Q: The target is a YdhG-like domain-containing protein from Asanoa.

Target sequence: MRPVDTAVEPFLAAVADERRRADARALSALMAEVSGEPPALWAAGIVGFGTYHYRYESGREGDAPLVGFAPRKTQLVVYLVGGYEERYPQTLARLGPHKTGKGCLYLKRLADVDEGALRELIDRTVRVHRG

Starting binder: QPLLFPADATEEELIRIYFRARELARRRGELEYFERFLEGARTAEDLELLLHLYFKANPEIYEEFRQ

Predicted starting complex, target first:
Amino acid sequence: MRPVDTAVEPFLAAVADERRRADARALSALMAEVSGEPPALWAAGIVGFGTYHYRYESGREGDAPLVGFAPRKTQLVVYLVGGYEERYPQTLARLGPHKTGKGCLYLKRLADVDEGALRELIDRTVRVHRG
Amino acid sequence: QPLLFPADATEEELIRIYFRARELARRRGELEYFERFLEGARTAEDLELLLHLYFKANPEIYEEFRQ
């Protein structure tokens, strides 16, 4: 996969819910700051930051973002694929209201979470992919 | 046993991978998590990216596909 050649700002502006739109813009700025990468639009409505290459045993290959998020109907889905759940339980405990799955967070409002904890999770995920 | 993503995987093959992963998640009591992770998938490109991220987050599921 590769980023689509579409500007991220029109995509964010099209998020219908006012609060989710504002939170998506704030999260995009936060991820850009922590990752040092500009936002790019990917498939599945993912705003992603940075890129890593993958190759399966079959020879199938592509690119994926180091970190990213997607504004969904009822929440923001934050993709932090790198095993943060098992390595940083204290950071997750500080985060505040959230729902977790392996490799992702589900946030209703960005203002309800500890920004410092979120920054740590983003930074750790980026570092896992960069080595 | 098929490799997880055939080199020339088509949309039909990606859909089969999706439903196999969904069934594994259901058997593990993780169907809601799987469906939320895969939310927004509408095209083959969407499925491939989301499935890749899902398997990277869930290496035990990936290992079951290899067997």

A: Every structure and outcome here is a computed prediction, and none is a laboratory measurement.

Q: How does the binder fare with proline in place of Leu4, alanine in place of Arg36 and lysine in place of Glu45?

A: This mutant comes out ahead in the prediction and becomes the reference. Arg36 sat near the target's Lys99, so alanine plausibly relieves repulsion while still touching the target's Tyr106. Pro4 and Lys45 give up packing on the target's Tyr56 and Met1, respectively. No mutation can be credited alone.

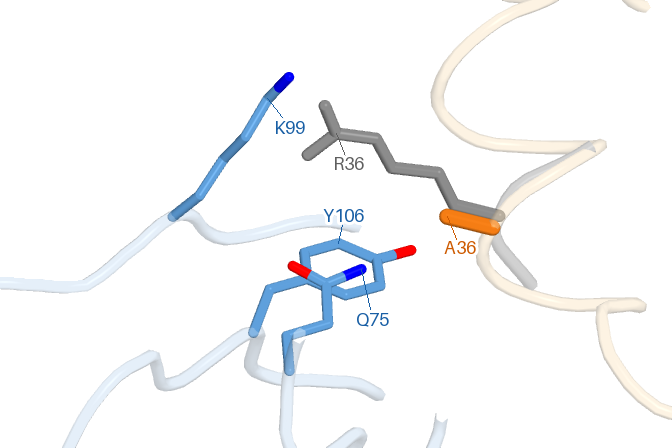
Alanine in place of Arg36 near the target's Lys99 and Tyr106, with the old side chain gray, the new orange and target residues blue. Each close-up shows one of several predicted models, with close polar atoms joined by dashes; the description keeps to bonds found in a majority of the models.

Q: What about valine in place of Gly40, valine in place of His52 and tyrosine in place of Phe55?

A: Predicted binding is much weaker, with no reliable pose. In the reference, His52 on helix 3 hydrogen-bonds to the target's Tyr52 and Tyr56, which valine's side chain cannot do. Valine may also strain the loop at Gly40.

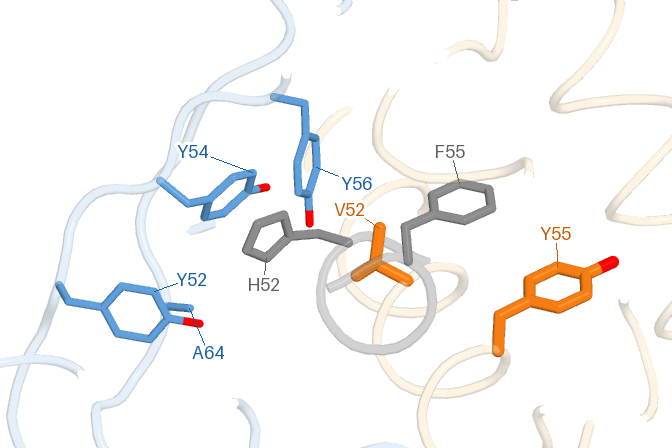
Valine in place of His52 and tyrosine in place of Phe55, by the target's Tyr52, Tyr54 and Tyr56.

Q: And valine in place of Phe5, glutamate in place of Gly40, tyrosine in place of Leu49 and methionine in place of Leu53?

A: The mutant falls far behind in the prediction, its placement uncertain. Leu49 normally nestles against the target's Trp42, Ala43 and Ala64, where tyrosine may not fit. Valine also removes the Phe5 ring that lay against the target's Tyr56 and Arg60.

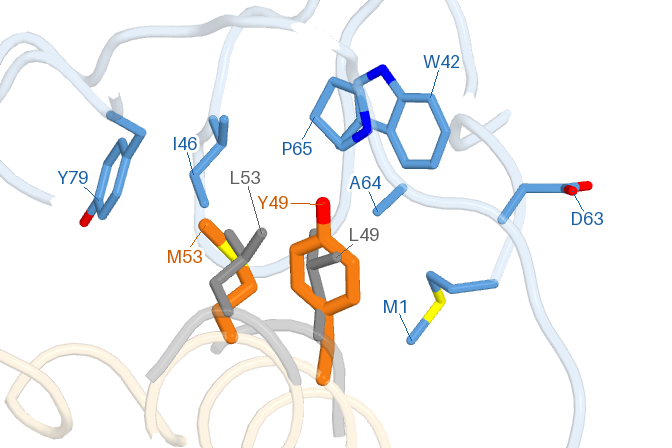
Tyrosine in place of Leu49 and methionine in place of Leu53, near the target's Trp42, Ala64 and Tyr79.

Q: Take tyrosine in place of Phe5, arginine in place of Tyr33, tyrosine in place of Gly40 and tryptophan in place of His52.

A: These are predicted to destabilize the complex greatly, and no convincing arrangement emerges. Tryptophan may be too large for histidine's spot among the target's tyrosines, but the loss of Gly40 again confounds the explanation.

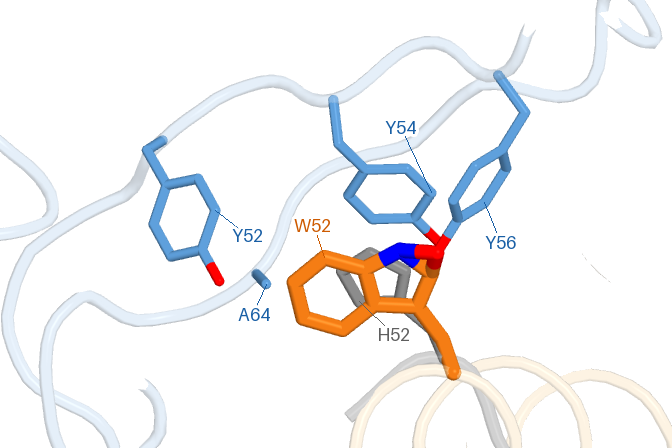
Tryptophan in place of His52, beside the target's Tyr52, Tyr54 and Tyr56.

Q: What follows from glycine in place of Ala7, lysine in place of Glu39 and serine in place of Ala57?

A: The mutant is predicted to bind more weakly. Binder positions 7 and 9 lose their backbone hydrogen bonds to the target's Arg60, perhaps because glycine loosens the loop. Lys39 leaves the target's Arg72, as expected of like charges, and Ser57 loses packing on the target's Val81.

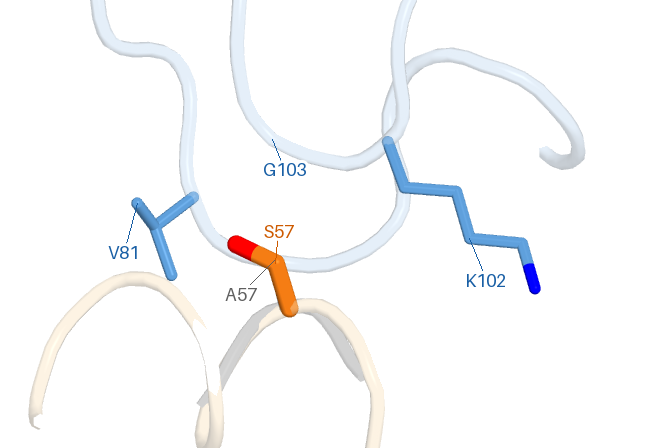
Serine in place of Ala57, near the target's Val81 and Lys102.

Q: How about valine in place of Ala7, alanine in place of Glu39 and serine in place of Leu49?

A: It comes out far behind in the prediction, without a trustworthy pose. Small, polar serine probably cannot cover leucine's hydrophobic patch, and alanine removes the negative charge beside the target's Arg72.

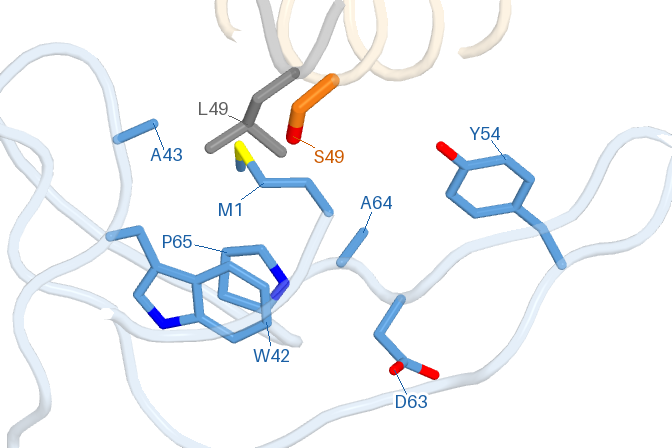
Serine in place of Leu49, near the target's Trp42, Ala43 and Ala64.

Q: Consider glutamate in place of Pro4, phenylalanine in place of Tyr33, methionine in place of Leu50 and leucine in place of Phe55.

A: Much weaker binding is predicted. Glu4 lands near the target's Glu57, a likely repulsion. Phe33 on helix 2 loses tyrosine's hydrogen bond to the backbone of the target's Lys102. Met50 keeps leucine's contacts and adds the target's Ile46, while Leu55 makes no lasting contact.

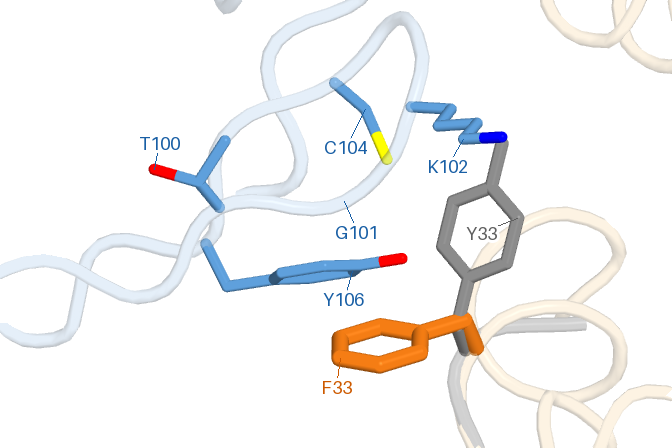
Phenylalanine in place of Tyr33, by the target's Gly101, Lys102 and Tyr106.

Q: What of asparagine in place of Pro2, phenylalanine in place of Ala7, valine in place of Glu32 and leucine in place of Phe55?

A: The prediction puts this mutant behind. Phe7 reaches the target's Tyr56 and Ser58, but the binder's Phe5, Phe7 and Ala9 no longer hold the target's Arg60, suggesting that the ring shifts the loop. Val32 forfeits a salt bridge to the target's Lys99.

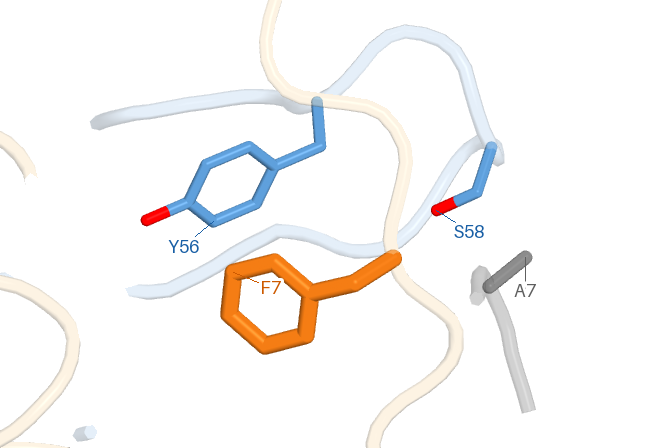
Phenylalanine in place of Ala7 near the target's Tyr56 and Ser58, with the old binder overlaid on the new pose.

Q: Suppose we put leucine in place of Phe55, methionine in place of Lys56 and glutamine in place of Arg66.

A: That is predicted to destabilize the complex. The binder's Lys56 lay against the target's Tyr52, Val81 and His129, and methionine retains only Val81. Neutral Gln66 loses the salt bridge to the target's Glu57.

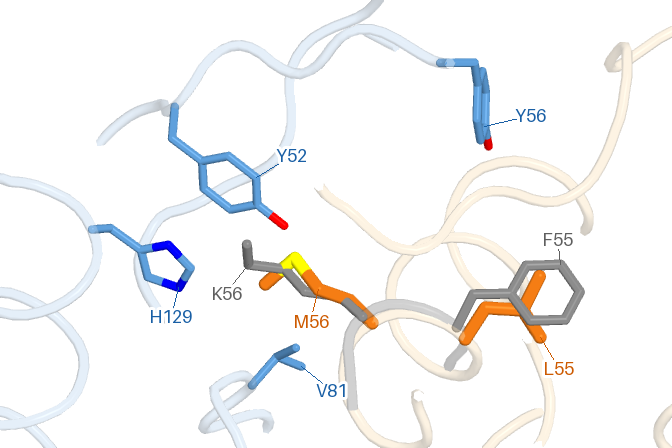
Methionine in place of Lys56 and leucine in place of Phe55, near the target's Tyr52, Tyr56, Val81 and His129.

Q: And arginine in place of Tyr33, serine in place of Asn58 and tryptophan in place of Tyr62?

A: Predicted binding weakens. Arg33 gives up tyrosine's contacts along the target's Gly101 to Cys104 and brings positive charge to a lysine-bearing region. Ser58 only grazes the target's Lys102, while Trp62 keeps packing on the target's Tyr56. The binder's Phe37 loses its backbone hydrogen bond to the target's Tyr79.

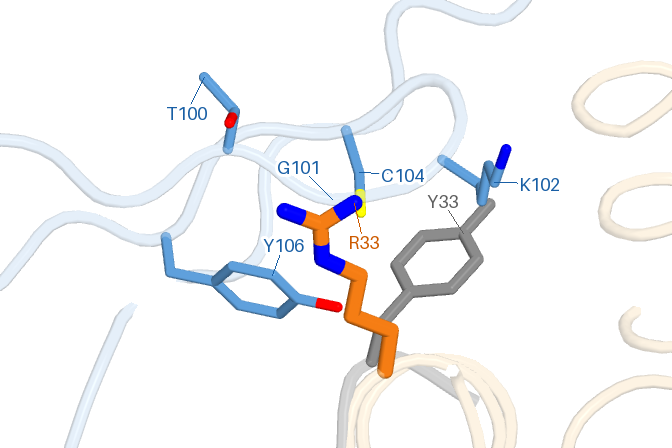
Arginine in place of Tyr33, near the target's Thr100, Lys102 and Tyr106.

Q: What happens with alanine in place of Phe5, aspartate in place of Glu39, tyrosine in place of Leu49 and phenylalanine in place of Tyr62?

A: The mutant trails far behind in the prediction and finds no dependable pose. The changes at 39 and 62 are conservative, so stripping the Phe5 ring and crowding the Leu49 site are likelier causes.

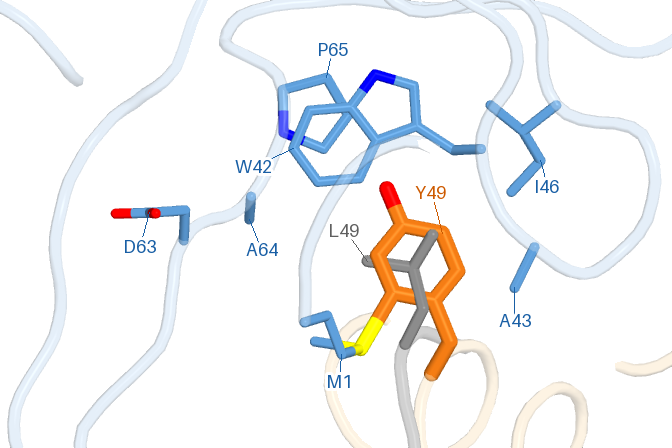
Tyrosine in place of Leu49, by the target's Trp42, Ala43 and Ala64.

Q: Take phenylalanine in place of Ala7, asparagine in place of Ala9, aspartate in place of Glu32 and lysine in place of Gly40.

A: It is predicted to bind far more weakly, and its position is unresolved. Both alanines bonded to the target's Arg60 through their backbones, which larger residues might displace. Lys40 would also put positive charge near the target's Arg72.

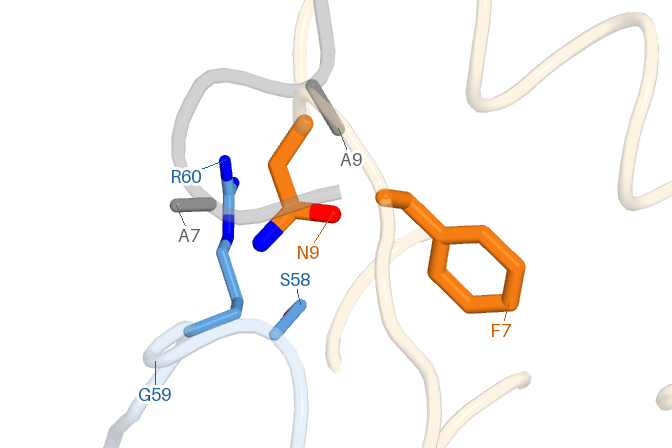
Phenylalanine in place of Ala7 and asparagine in place of Ala9 near the target's Ser58 and Arg60, with the mutant overlaid on the reference pose.

Q: How about arginine in place of Lys45, phenylalanine in place of Leu53, leucine in place of Ala57 and aspartate in place of Arg66?

A: A large destabilization is predicted. Yet Phe53 extends from the target's Val81 to its Ile46, Ala64, Pro65 and Tyr79, and Arg45 and Leu57 also gain contacts, so the contacts explain this poorly. Crowding may contribute, as may the lost salt bridge from position 66 to the target's Glu57.

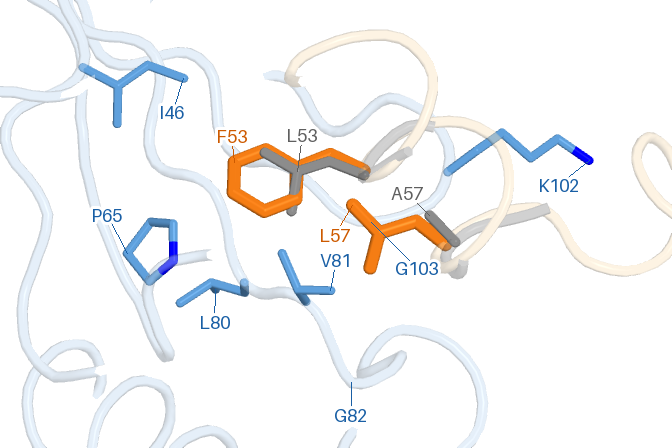
Phenylalanine in place of Leu53 and leucine in place of Ala57, near the target's Ile46, Pro65, Val81 and Gly103.

Q: What about glutamine in place of Ala7, leucine in place of Phe37, methionine in place of Ala57 and glutamate in place of Asn58?

A: This comes out far behind in the prediction. Leu37 still holds the target's Tyr79, but Met57 leaves the target's Val81 for its Tyr79 and Cys104, where Phe37 packed. The binder's Tyr33 and residue 58 lose their hold on the target's Lys102, suggesting that this side of the interface rearranges.

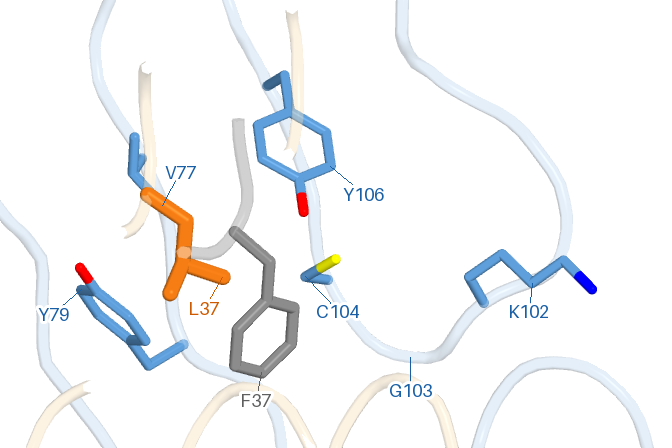
Leucine in place of Phe37, by the target's Val77, Tyr79 and Tyr106.

Q: Consider alanine in place of Leu3, arginine in place of Phe19, aspartate in place of Tyr33 and aspartate in place of Glu39.

A: The mutant is predicted to bind more tightly and becomes the reference. Asp33 surrenders nearly all of tyrosine's contacts, though its charge may suit the target's nearby lysines. Asp39 keeps hold of the target's Arg72, while Ala3 and Arg19 touch little or nothing. Elsewhere, the binder's Glu30 forms a salt bridge with the target's Lys102 and Phe37 reaches the target's Gly103.

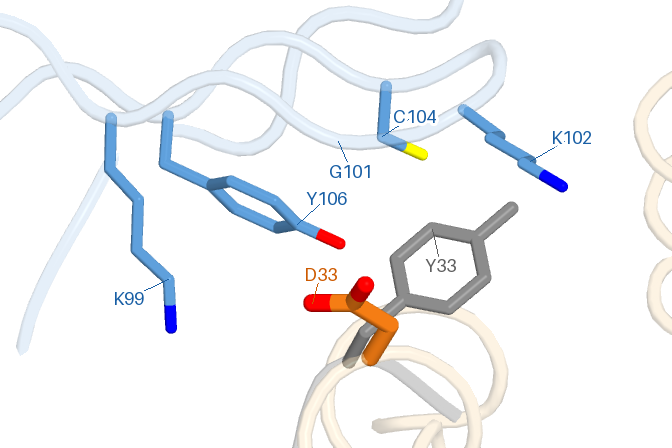
Aspartate in place of Tyr33, near the target's Lys99, Lys102 and Tyr106.

Q: And alanine in place of Ile15, leucine in place of Glu30, aspartate in place of Glu35 and leucine in place of Tyr62?

A: These are predicted to stabilize the complex, and the mutant becomes the reference. The contacts hardly explain why: Leu30 loses that salt bridge, Leu62 only brushes the target's Tyr56, and positions 15 and 35 make no lasting contact. Possibly it helps that the binder's Arg28 no longer sits near the target's Lys102 and Gln1 now meets the target's Glu57.

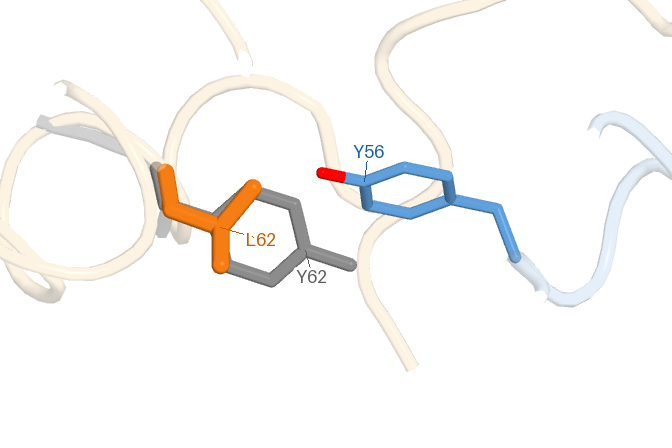
Leucine in place of Tyr62, beside the target's Tyr56.

Q: What follows from leucine in place of Phe37, phenylalanine in place of Asp39, lysine in place of Ala57 and proline in place of Asn58?

A: Predicted binding drops sharply, with no credible pose. The mutations remove the ring against the target's Tyr79 and the acid beside its Arg72. Lys57 may also crowd the target's Val81, and proline restricts the loop after helix 3.

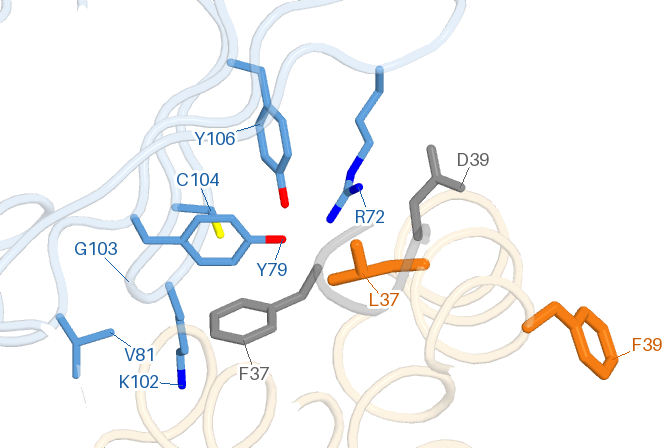
Leucine in place of Phe37 and phenylalanine in place of Asp39 near the target's Arg72 and Tyr79, with the mutant overlaid on the reference pose.

Q: Take proline in place of Ala3, valine in place of Ile17, isoleucine in place of Leu53 and alanine in place of Lys56.

A: It comes out behind in the prediction. Pro3 gains packing on the target's Glu57 and Ser58, but branched Ile53 and short Ala56 scarcely reach the target's Val81. The binder's Phe37 also loses its hydrogen bond to the target's Tyr79.

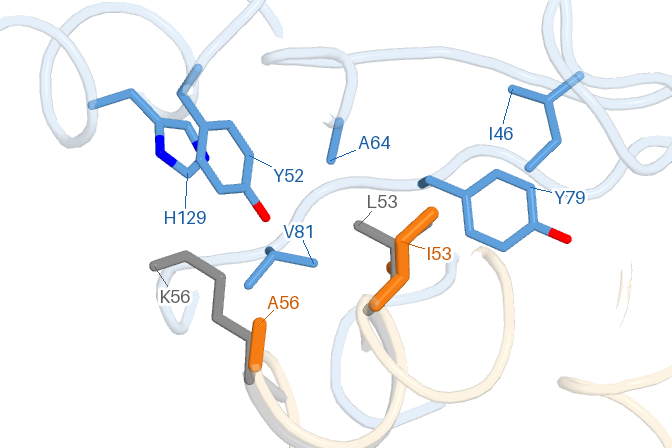
Isoleucine in place of Leu53 and alanine in place of Lys56, near the target's Tyr52, Val81 and His129.

Q: How about valine in place of Ile17, glutamate in place of Asp33 and glutamate in place of Asp39?

A: The prediction is about level, so the reference stays. The longer acids at 33 and 39 hydrogen-bond to the backbones of the target's Lys102 and Lys73, respectively, while the binder's Ala9 loses its bond to the target's Arg60. Either acid seems tolerated.

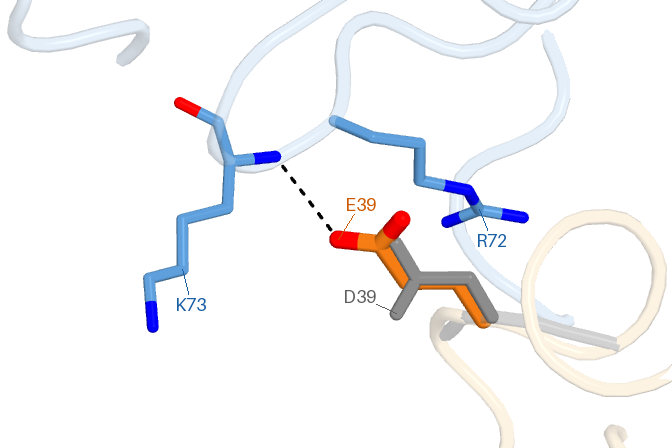
Glutamate in place of Asp39, by the target's Arg72 and Lys73.

Q: Which design is best overall?

A: The reference that gained Ala15, Leu30, Asp35 and Leu62. It also carries Pro4, Ala36 and Lys45, along with Ala3, Arg19, Asp33 and Asp39. It is predicted to bind far more tightly than the start, with a confidently modelled interface.

Final binder: QPAPFPADATEEELARIYRRARELARRRGLLEDFDAFLDGARTAKDLELLLHLYFKANPEILEEFRQ

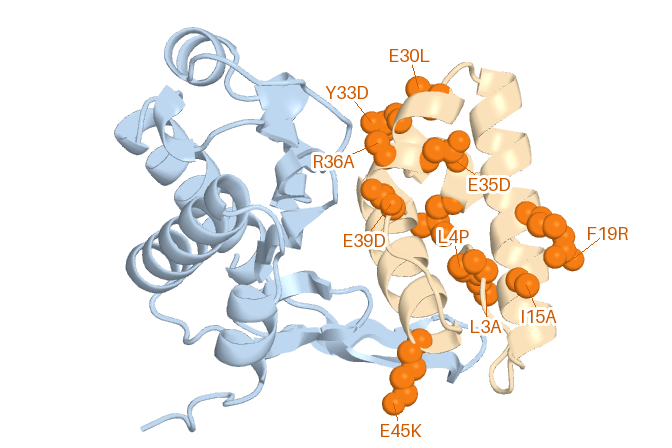
The final complex, with the target pale blue, the binder pale orange and side chains that differ from the start as orange spheres.

Q: What does this target want from a binder?

A: Mutations came in groups, so each preference is an inference. On the binder's helix 3, the predictions favor leucines at 49, 50 and 53 over the hydrophobic surface around the target's Trp42, Tyr79 and Val81. They also favor His52 bonding to the target's tyrosines, a long Lys56 and a small Ala57.

In the binder's opening loop, they favor Phe5 against the target's Tyr56, with Ala7 and Ala9 offering backbone hydrogen bonds to its Arg60, which the binder's Glu48 also pairs with. Around helix 2, they favor Phe37 on the target's Tyr79, acids at 33 and 39, alanine at 36 and glycine at 40.

They disfavor positive charge facing the target's Arg72, Lys99 and Lys102, and added bulk at the closely fitted binder positions 7, 49, 53 and 57, even where it makes more contacts.